Designing a nanobody against a BrnT family toxin

The target, a BrnT family toxin from Chloroflexota: MYYTTCRSEGDRSIALYVERLSWDEQCEDHIARHGVTFEEVEQAVGNLEYVRRSRGYYLTLGQTDAGRYLVVILDDEGDGVWHPVTARDMQRSERRLLRRKRS

The starting nanobody, our binder: QVQLQESGGGLVQPGGSLRLSCAASGSISSYIEMGWYRQTPGNQRELVATIYDGGGTDYADSLKGRFTISRENAENTVYLQMNSLKPEDTAIYYCKYITIKRGGRANDYWGQGTQVTVSS

Computed backbone of the complex, before any changes:
């Protein structure tokens, strides 16, 4: 169970409530193709630094315990349950976004 | 439901070029990720290129520089420009879309594949 305050679009701080991630074989396959483990996704969602709501999903930026920068695409299932659609390493532009949004 | 149709495959000589297209039809509210994979007999499908929402791209290391993935902003179409083709590029090429349906979970869609043959 996590209660995480992170940055969002427009320089706002928001609180994300994540009780658990719902996993299935499809999303595990998605992250494996990017060389990401489910443990790394769990860690990154517990250490979110930025979130942007997109049409139909949430793009989140966070770090693993080892400091690996990940993008995790989340779908909100409600009641604190989130589904990780996929995860990958941050692109250079996404890492620059985090540096500019540190405040 | 989403249906994907690849086109643009065929026979080409070494050093030649091909442009693959993948058009999506059906009810899609958004795309997260689009990509191209390829497969030779007896092997798993391997990633060729991915394009993300927002325009970022990733390529298989061995293919970087020869292949370019792109998409049209207002259309459900992704392209793979393949230049300097080699015989080892011979494969069936598949497109894949990861989408989010309205009110539902994300879904993977695969095309039926298009054959690319590079031979002298």
């Amino acid at each position: 169970m996590y209660y995480t305050t992170c940055r969002s679009e427009g320089d706002r701080s928001i609180a994300l409530y994540v009780e658990r991630l719902s996993w299935d074989e499809q999303c595990e396959d998605h992250i494996a193709r990017h060389g990401v483990t489910f443990e790394e996704v769990e860690q990154a969602v517990g250490n979110l630094e930025y979130v942007r709501r997109s049409r139909g999903y949430y793009l989140t930026l966070g770090q693993t315990d080892a400091g690996r920068y990940l993008v995790v695409i989340l779908d909100d299932e409600g009641d604190g349950v989130w589904h990780p659609v996929t995860a990958r390493d941050m692109q250079r532009s996404e890492r620059r976004l985090l540096r500019r949004k540190r405040s | 439901q989403v249906q994907l149709q690849e086109s643009g495959g065929g026979l080409v000589q070494p050093g030649g070029s091909l442009r693959l297209s993948c058009a999506a039809s059906g009810s899609i509210s958004s795309y997260i990720e689009m990509g191209w994979y390829r497969q030779t007999p007896g092997n798993q499908r391997e990633l060729v290129a991915t394009i993300y929402d927002g325009g970022g791209t990733d390529y298989a290391d061995s293919l970087k520089g020869r292949f370019t993935i792109s998409r049209e902003n207002a259309e459900n179409t992704v392209y793979l420009q393949m230049n300097s083709l080699k015989p080892e590029d011979t494969a069936i090429y598949y497109c894949k879309y990861i989408t989010i349906k309205r009110g539902g979970r994300a879904n993977d869609y695969w095309g039926q594949g298009t054959q690319v043959t590079v031979s002298s």

The site includes the target's helical residues H30, R33 and H34, strand residues such as Y57, I73, H83, V85, T86 and R88, and loop residues D24, R55 and Q91. The nanobody meets it largely through its loops, CDR1, CDR2 and CDR3. Numbering runs sequentially along each chain and follows no antibody scheme.

All structures and binding effects here come from computation, not experiment. Each step makes replacements in the parent, the best nanobody so far, and is compared with it.

What happens with I32Y, in CDR1?

Prediction: The modelled interaction gets weaker. The binder's I32 rests against the target's Y57, I73 and V85, a largely hydrophobic patch. Tyrosine is bulkier and carries a hydroxyl, which may suit this spot less well, but the variant has no reliable pose to confirm that. The parent stays.

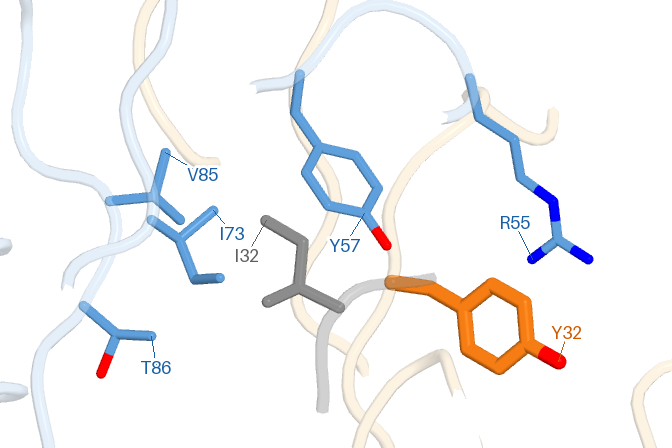
I32Y near the target's Y57, I73 and V85, with the old side chain gray, the new one orange and target residues blue. Throughout, dashed lines are the polar contacts of just the one model drawn; the text follows the consensus of the predictions, so the two can differ.

What about E33Q in CDR1, with Y52W and D58Q in CDR2?

Prediction: A much weaker modelled interaction. In the parent, E33 hydrogen-bonds to the target's H34, Y52 lies against H34 and R88, and D58 hydrogen-bonds to Q91. Removing the acids while enlarging the ring leaves no dependable pose, and the effects cannot be separated.

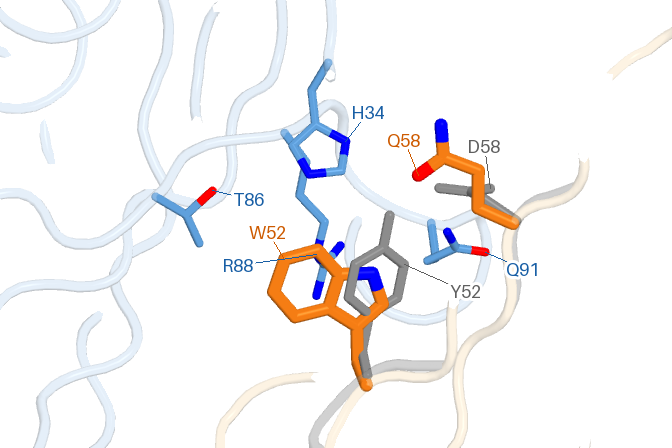
Y52W and D58Q laid onto the parent's pose, near the target's H34, R88 and Q91.

How do S29Y in CDR1, Y52D in CDR2 and R105T in CDR3 fare?

Prediction: The modelled interaction weakens sharply. The binder's S29 has no lasting contact, but its R105 forms salt bridges with the target's D24 and E77 and both touches and hydrogen-bonds to H83. Short, neutral threonine cannot pair with those acids, a plausible cause, though the pose is uncertain and the other replacements may contribute.

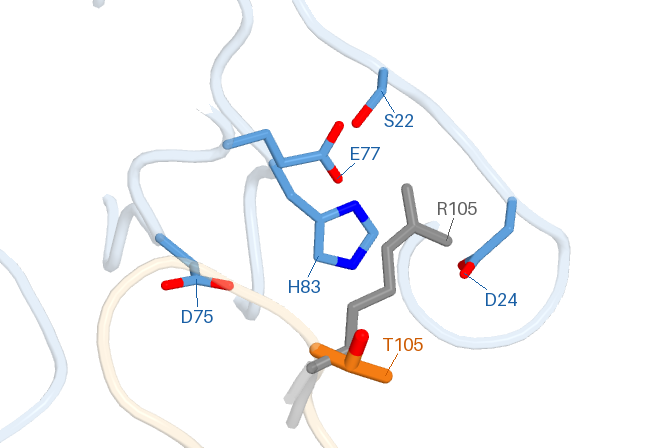
R105T laid onto the parent's pose, near the target's D24, E77 and H83.

Does moving a methyl branch matter, as in I98L in CDR3?

Prediction: Yes, the modelled interaction gets stronger. Leucine keeps isoleucine's contact with the target's H30 and also reaches T86, so its shape probably fits better. Elsewhere, the binder's S30 settles against the target's Y57, while I32 leaves V85. This variant becomes the parent.

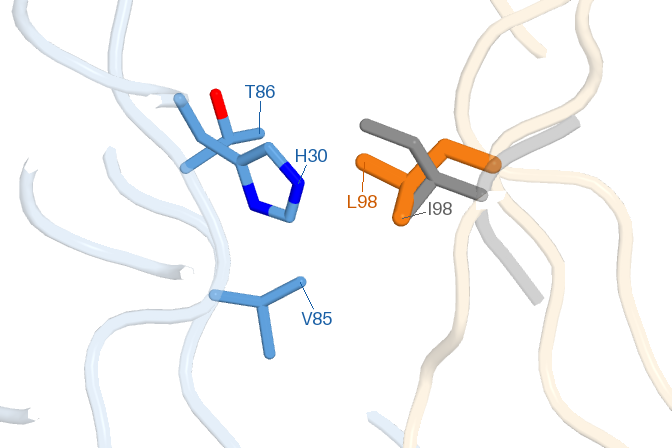
I98L beside the target's H30, V85 and T86.

What follows from I32L in CDR1 and D108Q in CDR3?

Prediction: The modelled interaction strengthens. The pose shifts, with L32 keeping the target's Y57 but not I73. Where D108 met the target's H30, the longer, neutral Q108 lies against Q26 and hydrogen-bonds to its backbone. The binder's E33 gains hydrogen bonds to H30 and T86, and framework Y37 meets the target's R33, while the binder's S30 and D53 lose hydrogen bonds. The benefit may lie in this overall reseating. Both replacements are kept.

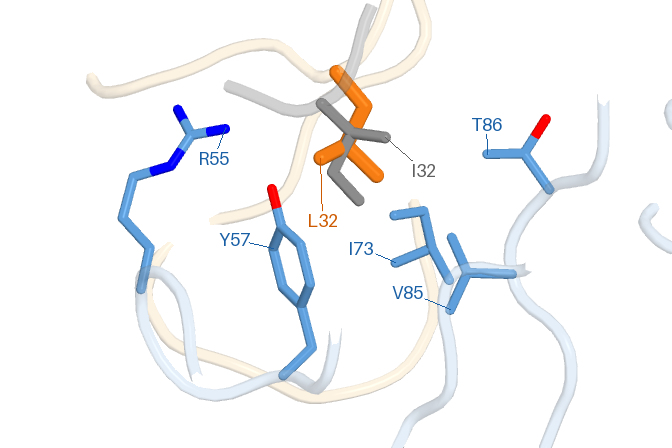
I32L near the target's Y57, I73 and V85.

And L32F in CDR1, with L98M and R105T in CDR3?

Prediction: The modelled interaction is far weaker. No trustworthy pose emerges. The leucines that touch the target's Y57, H30 and T86 change shape, and the binder again gives up R105, which by now also hydrogen-bonds to the target's S22. The lost charge is a suspect, but is not tested alone here.

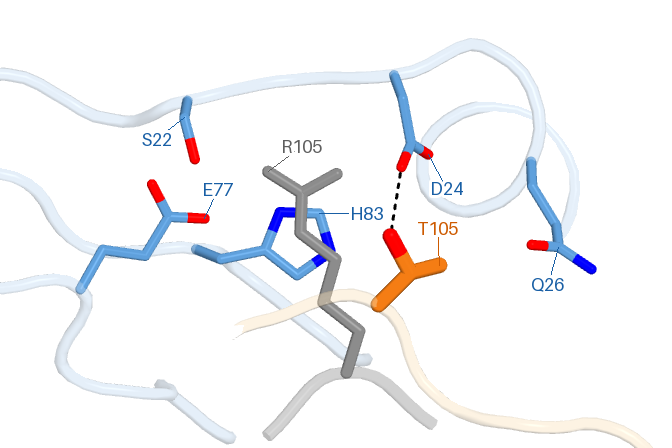
R105T near the target's S22, D24, E77 and H83.

What do Y31I and L32Y in CDR1 do alongside G103F in CDR3?

Prediction: They weaken the modelled interaction. Y32 does find room, against the target's Y57, I73 and T86. However, I31 and F103 make no lasting contact where the old residues grazed the target, and the backbone of the binder's G104 loses its hydrogen bond to D75. Replacing a flexible glycine may disturb CDR3, outweighing the added packing. The parent is unchanged.

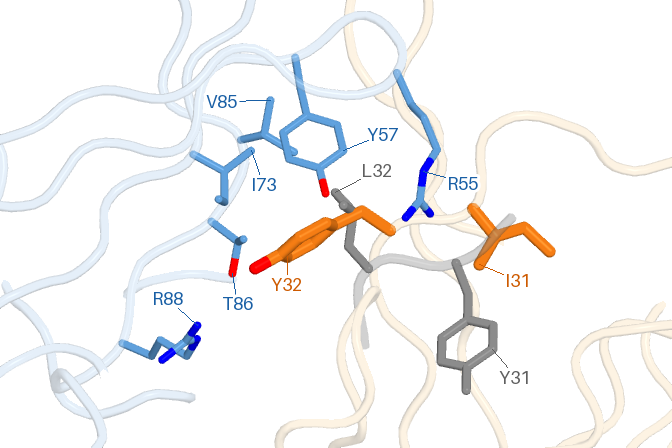
L32Y and Y31I near the target's R55, Y57, I73 and T86.

Where do Y31F and E33Y in CDR1, plus Y52G in CDR2, lead?

Prediction: To a much weaker modelled interaction. The parent's E33 hydrogen-bonds to the target's H30, H34 and T86, an arrangement tyrosine is unlikely to reproduce. Glycine also removes the ring lying on H34 and R88. Without a credible pose, either loss could be responsible.

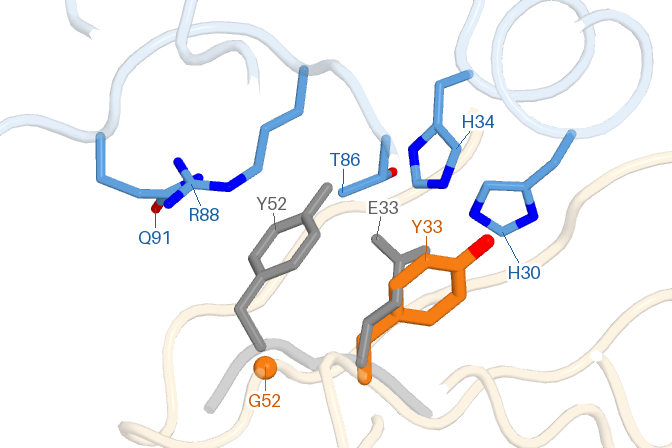
E33Y and Y52G laid onto the parent's pose, near the target's H30, H34, T86 and R88.

What comes of S30G in CDR1, with T50S and G54A in CDR2?

Prediction: The modelled interaction grows stronger. Local contacts hardly explain it: the binder's position 30 still only brushes the target's R55, S50 touches H34 less than threonine did, and A54 has no lasting partner. The loops may settle differently, since L98 gains the target's V85 and the backbone of K101 hydrogen-bonds to Y57. All three replacements carry forward.

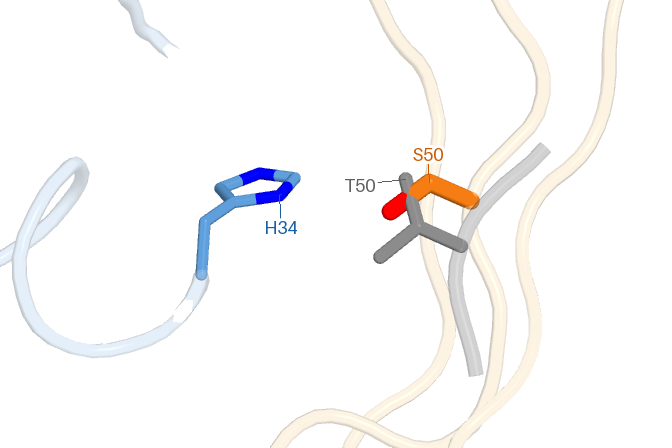
T50S beside the target's H34.

How about Y52D and D53Y in CDR2, with N107R in CDR3?

Prediction: A stronger modelled interaction. D52 forms a salt bridge with the target's R88 and touches I73. Y53 gives up aspartate's salt bridge with the target's R55 to lie on Y57 and I73, while R107 makes no lasting contact. The binder's T57 and D58 gain hydrogen bonds to Q91 and H34, respectively, though L98 leaves V85 and T86.

An acid facing arginine and a ring on the hydrophobic patch look well matched. Y52D was also part of the weaker third step, so context seems to matter. This is the new parent.

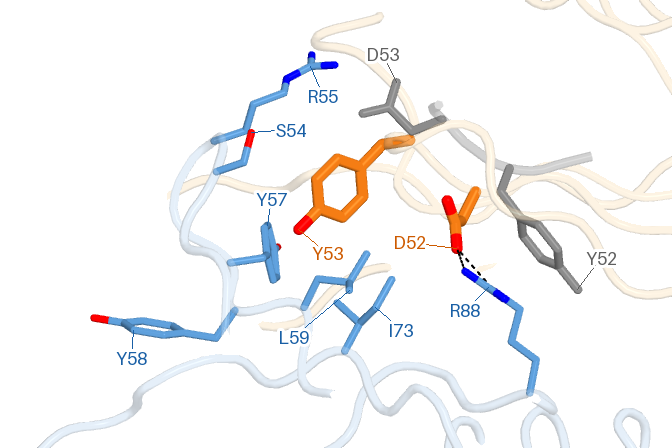
D53Y and Y52D near the target's R55, Y57, I73 and R88.

What if L32I in CDR1, Y53D in CDR2 and L98M in CDR3 come together?

Prediction: The modelled interaction becomes far weaker. I32 loses leucine's contacts with the target's Y57 and V85, D53 offers Y57 a hydrogen bond in place of ring packing, and the binder's I100 also leaves Y57. M98 adds V85, but apparently cannot make up for the uncovered patch.

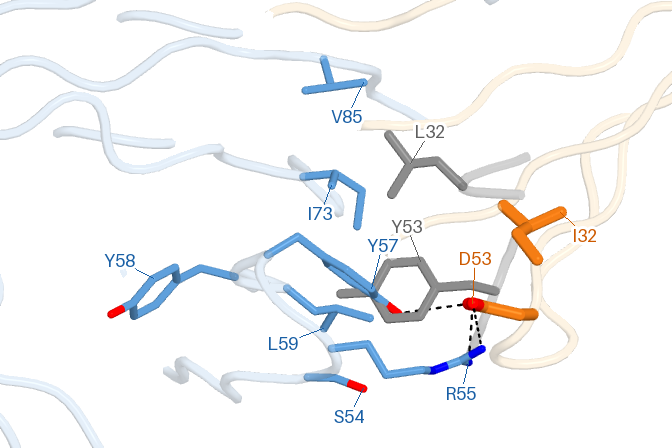
Y53D and L32I near the target's Y57, I73 and V85.

What is the effect of L32Y in CDR1, Y53E in CDR2 and Q108D in CDR3?

Prediction: The modelled interaction weakens greatly. The nanobody sits differently. E53 forms a salt bridge with the target's R55, but Y32 only grazes that residue, and neither retains the packing on Y57. D108 loses glutamine's hydrogen bond to the target's Q26. The new charge pair seems a poor exchange.

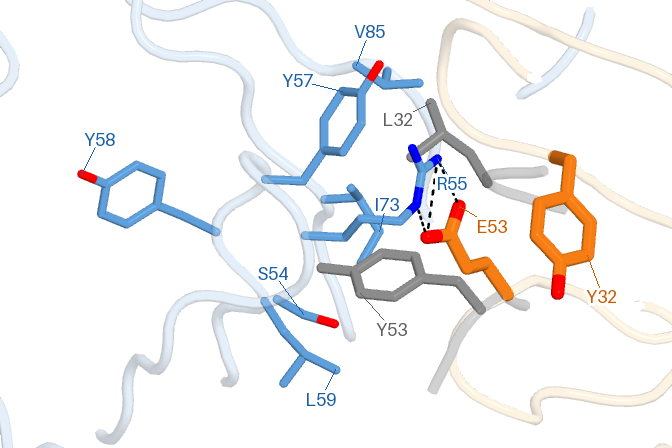
Y53E and L32Y near the target's R55, Y57, I73 and V85.

How does the binder take Y53W and T57E in CDR2, with G104K in CDR3?

Prediction: Its modelled interaction is much weaker. The larger W53 rests on the target's L59 and I73 instead of Y57 and I73. The binder's E57 loses threonine's hydrogen bond to Q91, and K104 forms no salt bridge with the nearby D75. The lost contacts may matter more than L98 regaining V85 and T86.

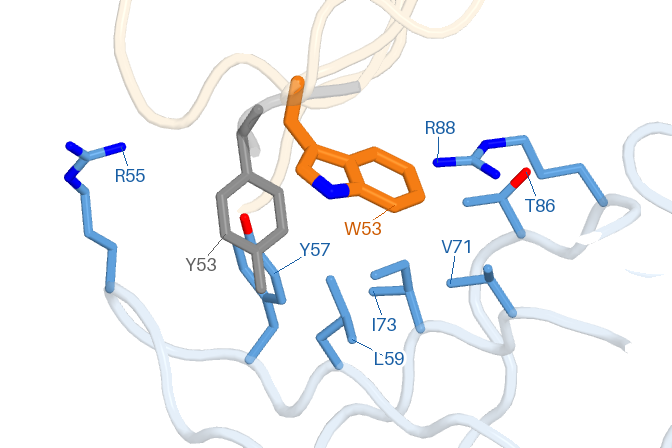
Y53W near the target's Y57, L59 and I73.

What about S29R in CDR1, Y53D in CDR2 and G104W in CDR3?

Prediction: A large weakening of the modelled interaction. The binder again loses the ring covering the target's Y57 and I73, while bulky side chains enter positions that had little or no contact. No pose is reliable enough to tell which matters most.

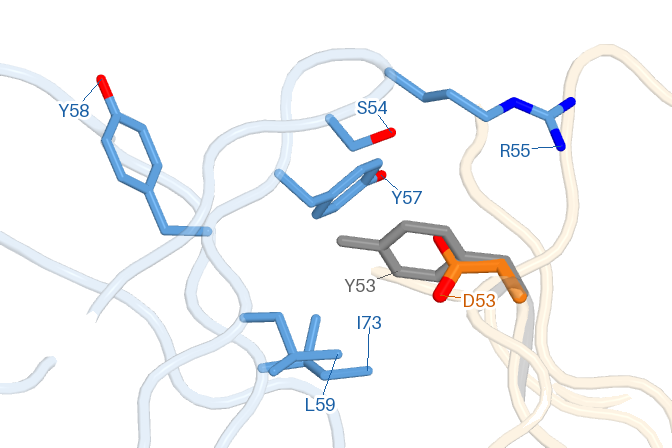
Y53D laid onto the parent's pose, near the target's R55, Y57 and I73.

What do D52A and G55T, both in CDR2, bring?

Prediction: The modelled interaction gets far weaker. Alanine cannot keep the salt bridge to the target's R88, and threonine may strain the loop where glycine only skimmed Q91. Both explanations are tentative, since the pose is unresolved.

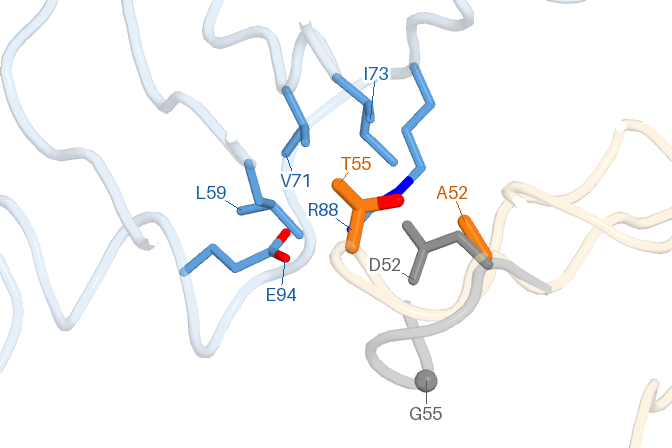
G55T and D52A laid onto the parent's pose, near the target's I73 and R88.

What does R105L in CDR3 do by itself?

Prediction: It makes the modelled interaction weaker. Leucine merely brushes the target's D24, losing arginine's salt bridges with D24 and E77, its hydrogen bond to S22 and its packing on H83. This isolated replacement suggests that the acidic corner needs a long, positive side chain.

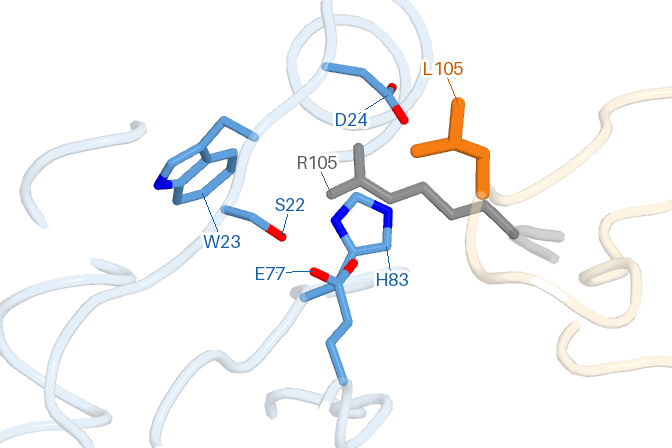
R105L near the target's S22, D24, E77 and H83.

And D52Y and Y53F in CDR2, with L98R in CDR3?

Prediction: The modelled interaction comes out much weaker. The binder loses the acid facing the target's R88 and the hydroxyl of Y53, and puts a charge where leucine lay against H30. With no convincing pose, phenylalanine's own effect remains unknown.

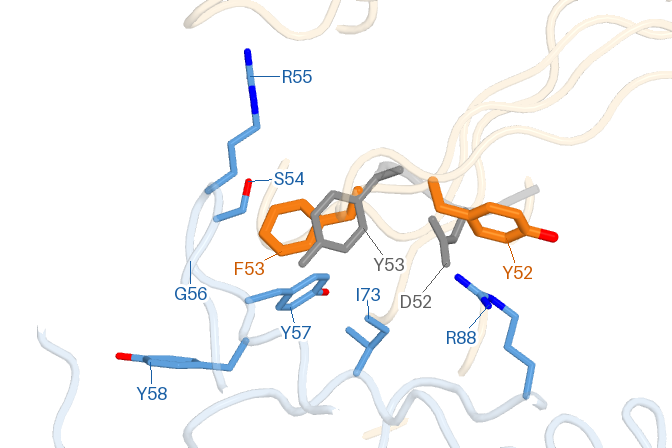
Y53F and D52Y near the target's Y57, I73 and R88.

What results from S29T in CDR1, with G56Y and T57N in CDR2?

Prediction: A far weaker modelled interaction. Y56 adds packing on the target's R88, Q91 and E94, but N57 loses the hydrogen bond to Q91, and the binder's Y53 leaves the target's Y57. T29 still has no lasting partner. The new ring may gain its contacts by displacing CDR2.

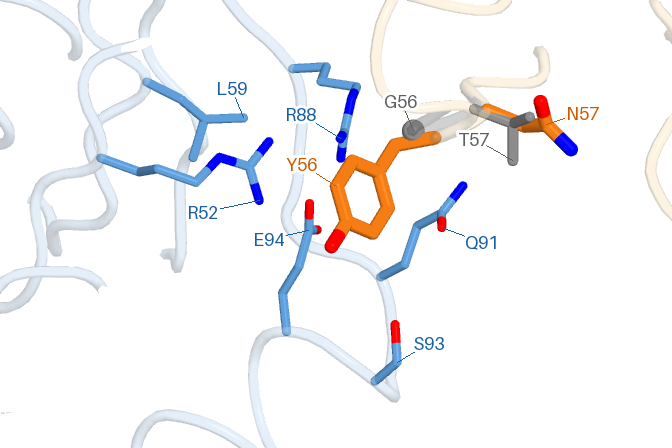
G56Y and T57N near the target's R88, Q91 and E94.

How do E33Y in CDR1 and R105Y in CDR3 fare?

Prediction: The modelled interaction is greatly weakened. No dependable pose is found. Tyrosines probably reproduce neither glutamate's hydrogen bonds to the target's H30, H34 and T86 nor arginine's pairing with D24 and E77. The parent stays.

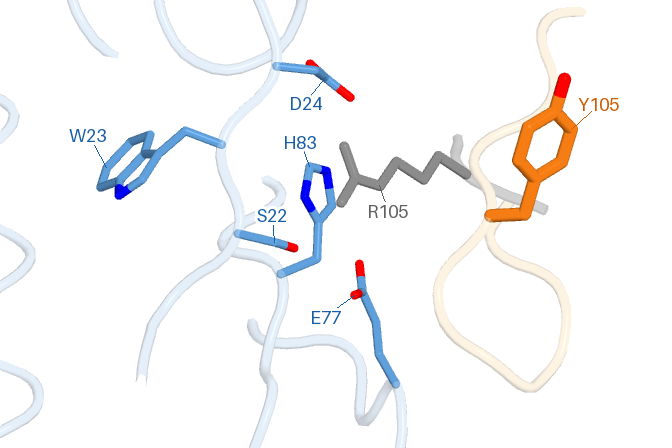
R105Y near the target's D24, E77 and H83.

The best design overall comes from the tenth step and carries S30G, I32L, T50S, Y52D, D53Y, G54A, I98L, N107R and D108Q. Its modelled interaction is far stronger than the starting nanobody's, and its interface is predicted with confidence.

Its sequence: QVQLQESGGGLVQPGGSLRLSCAASGSISGYLEMGWYRQTPGNQRELVASIDYAGGTDYADSLKGRFTISRENAENTVYLQMNSLKPEDTAIYYCKYLTIKRGGRARQYWGQGTQVTVSS

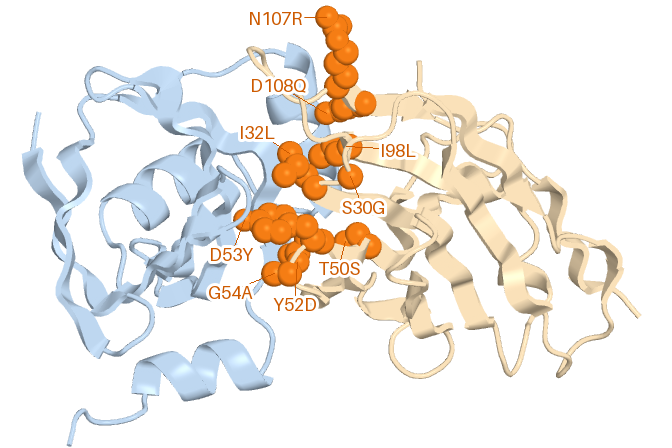
The final complex, with the target pale blue, the binder pale orange and side chains that differ from the start as orange spheres.

What does this target want from a binder? The predictions favor covering its Y57, I73 and V85 patch with leucine at binder position 32 and tyrosine at 53, supported by I100. They favor arginine at 105 for the target's D24 and E77, aspartate at 52 for R88, and leucine at 98 against H30. Around these, the binder's E33 hydrogen-bonds to the target's H30, H34 and T86, its T57 to Q91, and its Q108 to the backbone of Q26, while framework Y37 and L47 rest on the target's R33.

The predictions argue against removing the charges at binder positions 33, 52 and 105, putting an aromatic ring at 32, returning an acid to 53, or adding bulk at the glycines of CDR2 and CDR3. The evidence is most direct for leucine at 98, for arginine at 105 and against tyrosine at 32, each tested alone. The other preferences are inferred from replacements made together.